# Shaping a minibinder for an Hpt domain

The target was the Hpt domain-containing protein from a Paracoccaceae bacterium.

Target sequence: MISWKRMDELRAELGDDDFEEVVGLFLDEVEGALQRLAATQSASALQEDLHALRGSALNLGMQQLATLCREAETMLERGDPGLPDIAPIAAAFDASRTLLAENRLIATG

Starting minibinder: MSEGEEEEEKKKKRRKRLQKILRILVPRYDDMKRKAREYERRMEELGLEDDPKARRELRDMESEADSLERLIDKVREKLEELDQ

Computed backbone of the complex, before any changes:
Amino acid sequence: MISWKRMDELRAELGDDDFEEVVGLFLDEVEGALQRLAATQSASALQEDLHALRGSALNLGMQQLATLCREAETMLERGDPGLPDIAPIAAAFDASRTLLAENRLIATG
Amino acid sequence: MSEGEEEEEKKKKRRKRLQKILRILVPRYDDMKRKAREYERRMEELGLEDDPKARRELRDMESEADSLERLIDKVREKLEELDQ
Repeated sequence: MISWKRMDELRAELGDDDFEEVVGLFLDEVEGALQRLAATQSASALQEDLHALRGSALNLGMQQLATLCREAETMLERGDPGLPDIAPIAAAFDASRTLLAENRLIATG
Repeated sequence: MSEGEEEEEKKKKRRKRLQKILRILVPRYDDMKRKAREYERRMEELGLEDDPKARRELRDMESEADSLERLIDKVREKLEELDQ
């Protein structure tokens, strides 16, 4: 779900207050990308938004989210019929955000 | 301390925090860009330009770098706002 090693490395480099700010900026990026994915019906636009989302997920150590994004990108690259289901991607982000809040790595509320 | 002095001190602290964040993010971005270029060069040397796994790995590095760049740009915008 989340790479706690990646989070620990980032926290060690930044200190607690700066870590929280940087994580918040990445989370805002992820939320924006998810909103665009939910509104998108174009395969090329989905690929762009999945690329952006995967990058932010990798920086945050959100391994499940990054894997789901990669799988969706692979489906689009192969030309599989239909569009990838975005619901599991949104669910993985929600789960990862909850774990961050429960471990006090971001603000609750 | 007056309210004007308190606000100026908050701006100084905010600037120092943003500058510290850049000093950590910019080297991470530079390292990721270098790793991606080295990986791409190695793909060419090994004839793996079209290998699906190699392409995905390169794309991951590029995605990670692109995300870092956007964050760096955002932090620089915040710094510019403080300088006005």

Every structure and binding outcome here is a computed prediction, with no experimental measurement behind it.

## Around target Arg6, Glu13 and Asn59

The first candidate changed arginine 28 to tryptophan, on the binder's first helix, and computed binding stayed about level. The arginine had formed a salt bridge with target Glu13 while sitting near the like charge of target Arg6. Tryptophan instead rested against target Leu10, Phe26 and Asn59. The new packing may simply have offset the lost bridge, and the starting sequence remained the working design.

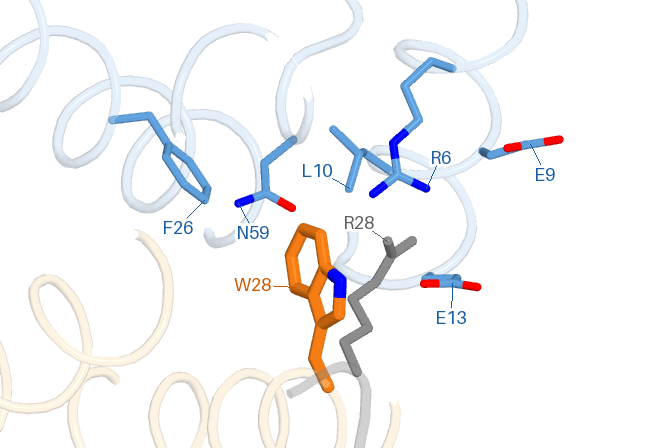
Arginine 28 to tryptophan, with the old side chain gray, the new one orange, and target residues including Leu10, Glu13 and Phe26 blue. These views use one predicted model apiece and draw its polar contacts as dashes; some don't hold up in repeat predictions, and the text doesn't count them.

Changing arginine 28 to methionine also made little difference to computed binding. Methionine only grazed target Arg6, Leu10 and Glu13. An attraction and a repulsion had gone together, perhaps cancelling out, and the mutation was dropped.

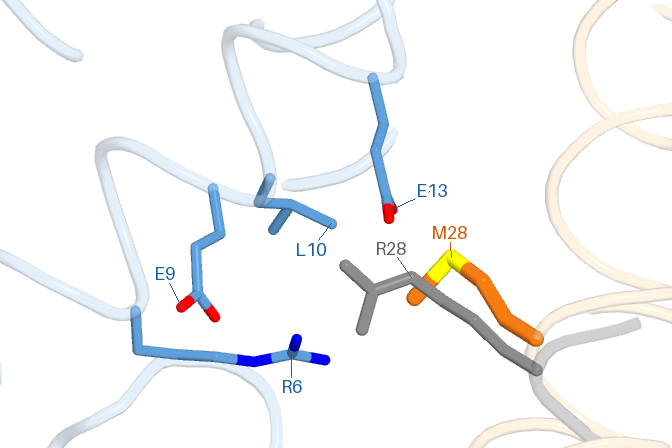
Arginine 28 to methionine, near target Arg6, Leu10 and Glu13.

Next came isoleucine 24 to methionine on the first helix, with glutamate 64 to isoleucine on the second. Computed binding held steady. Met24 still lay against target Glu13 and Leu14 and also reached Val22. Ile64 gave up the glutamate's salt bridge to target Arg6, but kept its contact with Leu58 and its backbone hydrogen bond to Asn59. Neither mutation was retained.

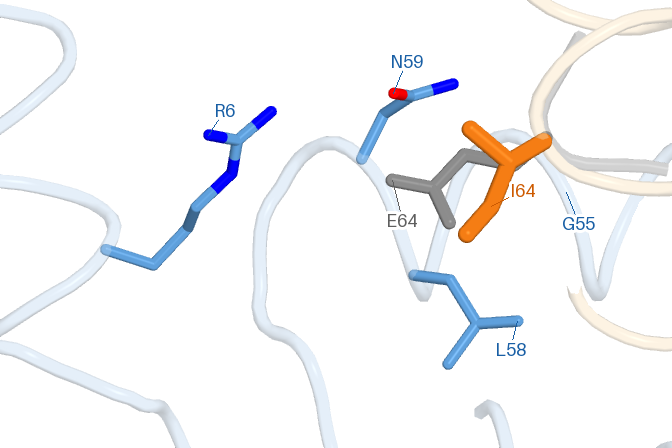
Glutamate 64 to isoleucine, near target Arg6, Leu58 and Asn59.

On the second helix, glutamate 62 to histidine with glutamate 64 to leucine left computed binding about where it was. Position 62 only brushed target His51, before and after. Leu64 lost the bridge to target Arg6 while preserving the contacts with Leu58 and Asn59. A bulky hydrophobic residue again seemed to offer little there, and the pair was set aside.

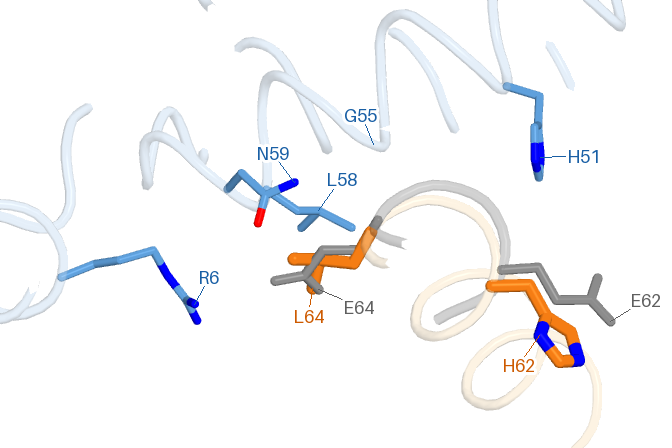
Glutamate 62 to histidine and glutamate 64 to leucine, with target His51, Leu58 and Asn59.

## Facing target Arg54 and Glu13

With arginine 59 to serine, on the second helix, computed binding went up. The long arginine had formed a salt bridge with target Glu77, whereas serine hydrogen-bonded to target Arg54. A small, neutral hydroxyl plausibly made a better neighbor for that positive side chain, even at the price of a salt bridge. Ser59 entered the working design.

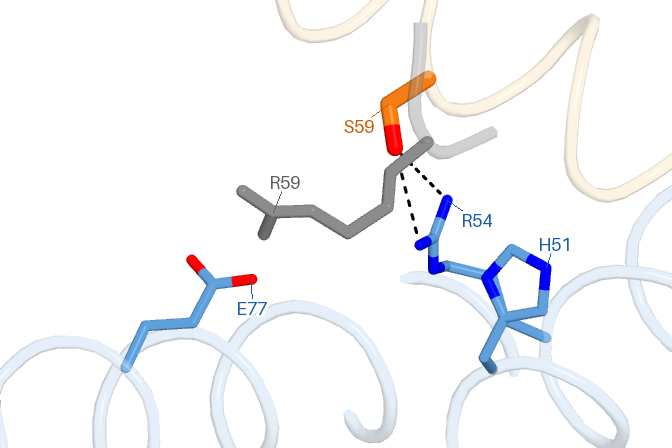
Arginine 59 to serine, with target His51, Arg54 and Glu77.

On that background, a candidate changed arginine 28 to histidine, and computed binding rose. The salt bridge to target Glu13 became a hydrogen bond, and the ring settled against target Leu10 and Glu13. Histidine may have combined packing with a polar bond to Glu13 as tryptophan and methionine had not, although those were tried before Ser59 was present. His28 was carried forward.

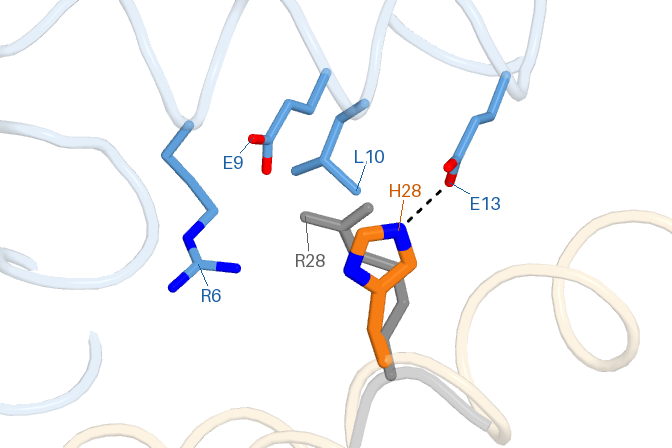
Arginine 28 to histidine, with target Arg6, Leu10 and Glu13.

## Along the binder's second helix

Arginine 56 to asparagine arrived with glutamate 64 to alanine, and together they raised computed binding. Asn56 still touched target Arg70, without placing another positive charge beside it. Ala64 shed the packing against target Leu58 and Asn59 but kept the backbone hydrogen bond to Asn59. Relief of charge repulsion was a reasonable explanation, though neither mutation was tested alone. Both were kept.

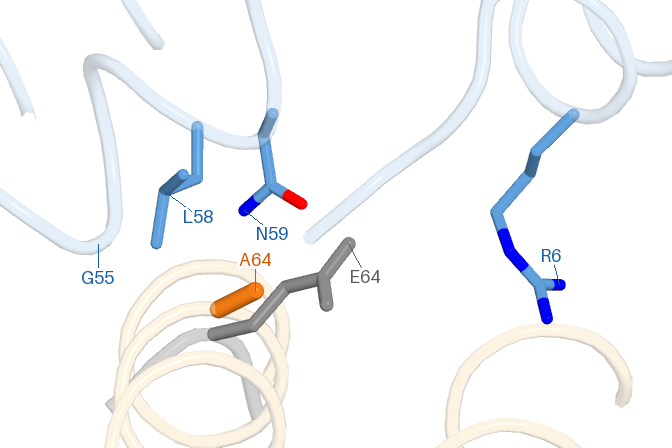
Glutamate 64 to alanine, beside target Gly55, Leu58 and Asn59.

The next candidate combined serine 63 to alanine with leucine 71 to valine. Computed binding went up. Ala63 lost the serine's hydrogen bonds to the backbone of target His51 and Gly55, leaving only faint contact, while Val71 met target Leu25 and Phe26 as leucine had. Nearby, binder Leu68 gained contact with target Phe26, and binder Arg70 with target Glu29. Smaller side chains may have let the helix seat better, but the credit could not be divided. Both joined the working design.

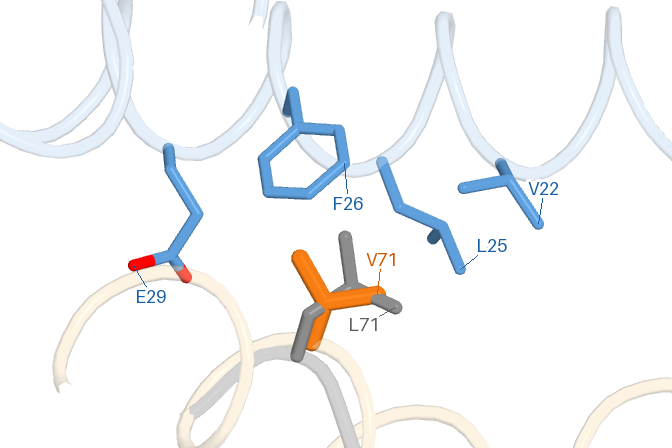
Leucine 71 to valine, with target Val22, Leu25, Phe26 and Glu29.

## The target surface from Asp18 to Glu29

On the first helix, arginine 17 to lysine with lysine 35 to glutamate produced no clear shift in computed binding. Lys17 preserved the salt bridges to target Asp18 and Glu21. Glu35 turned a like-charge approach to target Arg6 into a salt bridge, but binder Asp31 lost its own bridge to that arginine. The target had apparently just exchanged partners, and the working design stood.

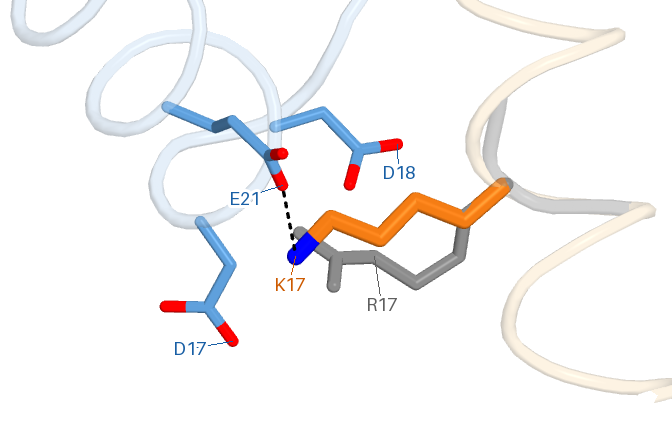
Arginine 17 to lysine, facing target Asp17, Asp18 and Glu21.

Arginine 17 to lysine appeared again, now with leucine 68 to methionine on the second helix, and computed binding was essentially unchanged. Lysine made the same salt bridges as arginine, and methionine took over leucine's contact with target Phe26. Similar chemistry seemed to do a similar job, and neither mutation was adopted.

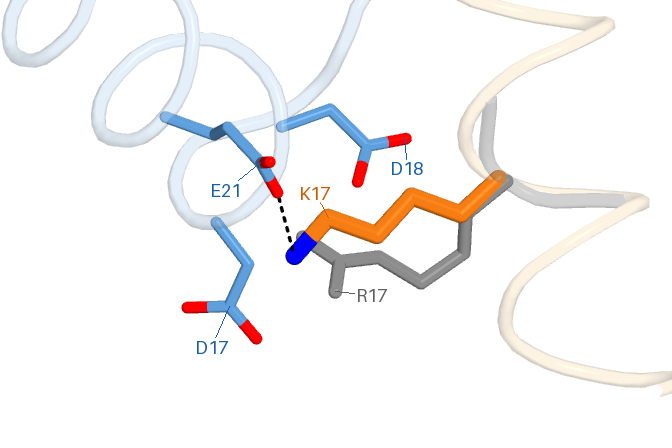
Arginine 17 to lysine in this candidate, with target Asp17, Asp18 and Glu21.

Serine 67 to alanine and arginine 70 to valine, both on the binder's second helix, left computed binding level. Ala67 stayed against target Gly55 and Ser56 but lost the hydrogen bonds to Ser56 and Asn59. Val70 still touched target Glu29, without the salt bridge to it or the hydrogen bond to the backbone of target Ala52. The contacts did not explain why these losses cost so little. The pair was not kept.

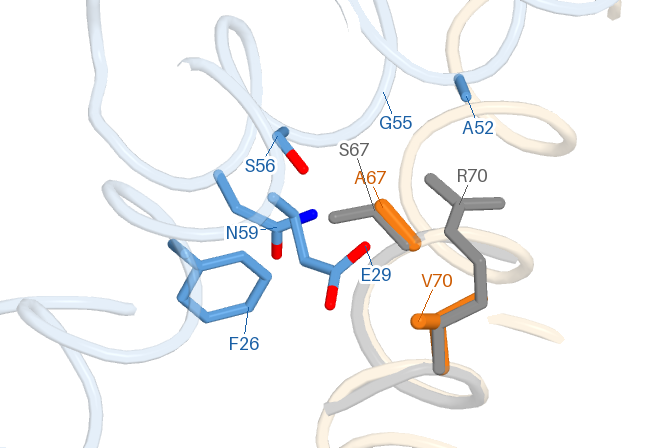
Serine 67 to alanine and arginine 70 to valine, with target Glu29, Ala52, Ser56 and Asn59.

When arginine 17 to valine was paired with aspartate 60 to asparagine, on the second helix, computed binding hardly moved. Valine scarcely reached target Asp18 and Glu21. Asn60 traded salt bridges with target Arg54 and Arg70 for a hydrogen bond to Arg54, and stayed against Leu58. Charged groups give up favorable interactions with water when they pair, which may be why these bridges seemed dispensable. The working design was unchanged.

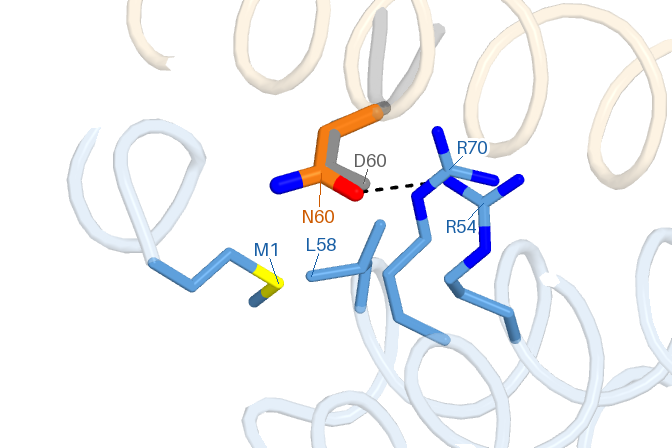
Aspartate 60 to asparagine, with target Arg54, Leu58 and Arg70.

A single mutation, leucine 68 to tyrosine, gave about the same computed binding. The ring kept the contact with target Phe26 and added Asn59, while binder Ser67 lost its hydrogen bond to the backbone of target Ser56. There appeared to be room for a larger residue but no net reward, so leucine stayed.

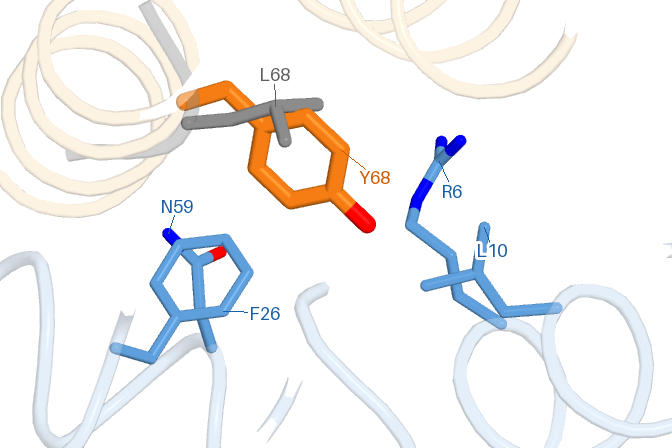
Leucine 68 to tyrosine, among target Arg6, Leu10, Phe26 and Asn59.

## Target His51, Phe26 and the amino-terminal region

Alanine 63 to glutamate with valine 71 to methionine sent computed binding down. Where alanine had made little contact, Glu63 hydrogen-bonded to target His51 and formed a salt bridge with Arg54, but also approached the like charge of target Glu73. Met71 extended beyond target Leu25 and Phe26 to Glu29. Meanwhile, binder Asp66 lost its hydrogen bond to target His51, and binder Leu68 came away from target Phe26. The longer side chains may have disturbed their neighbors, though either could have been responsible. The candidate was rejected.

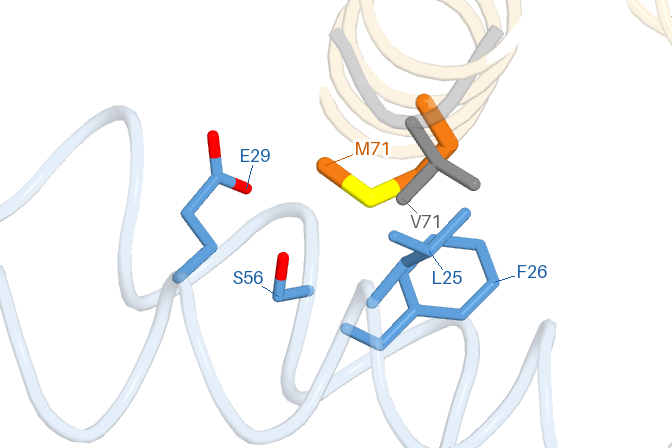
Valine 71 to methionine, with target Leu25, Phe26 and Glu29.

Back on the first helix, isoleucine 24 to valine came with histidine 28 to arginine, and computed binding stayed roughly constant. Val24 maintained contact with target Glu13 and Leu14. Arg28 still touched target Leu10 and regained the Glu13 salt bridge, but histidine's hydrogen bond to target Arg6 vanished, as did the contacts of binder Asp31 and Met32 with that residue. Histidine's earlier advantage may therefore have depended on its surroundings. Ile24 and His28 remained.

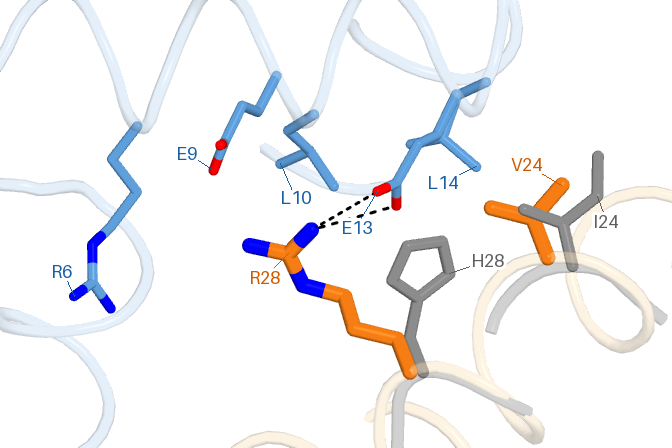
Isoleucine 24 to valine and histidine 28 to arginine, with target Arg6, Leu10, Glu13 and Leu14.

Glutamate 57 to methionine, on the second helix, had no appreciable effect on computed binding. Both side chains merely skimmed target Met1, probably too lightly to matter, and glutamate was retained.

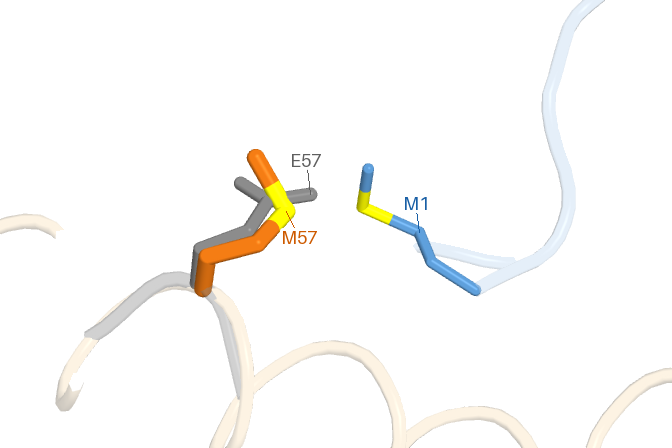
Glutamate 57 to methionine, beside target Met1.

## The whole interface

The best design overall was the one that emerged when Ala63 and Val71 joined His28, Asn56, Ser59 and Ala64. Its computed binding was far above that of the start, and its interface was predicted with confidence.

Final minibinder: MSEGEEEEEKKKKRRKRLQKILRILVPHYDDMKRKAREYERRMEELGLEDDPKARNELSDMEAAADSLERVIDKVREKLEELDQ

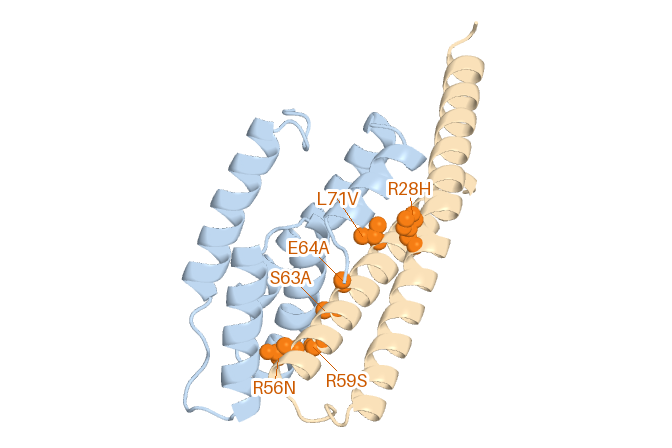
The final complex, with the target pale blue, the binder pale orange, and side chains that differ from the start as orange spheres.

On the binder's first helix, the predictions favored a design with hydrophobic residues at 21, 24 and 25 against target Leu14 and Val22, and histidine at 28 among target Arg6, Leu10 and Glu13. Positive residues at 14, 17 and 20 faced target Asp18 and Glu21, although the charge at 17 appeared optional.

On the second helix, they favored hydrophobic residues at 68 and 71 over target Phe26, with compact valine at 71. Near target Arg70 and Arg54, the preferred design had neutral polar residues at 56 and 59, and it carried alanines at 63 and 64. Binder Asp60, Asp66, Ser67 and Arg70 supplied polar contacts, though those at 60, 67 and 70 tolerated replacement.

The predictions argued against arginines beside target Arg54 and Arg70, and against lengthening binder positions 63 and 71 together. Against this target, smaller side chains on the second helix did more for computed binding than larger ones reaching for extra contacts.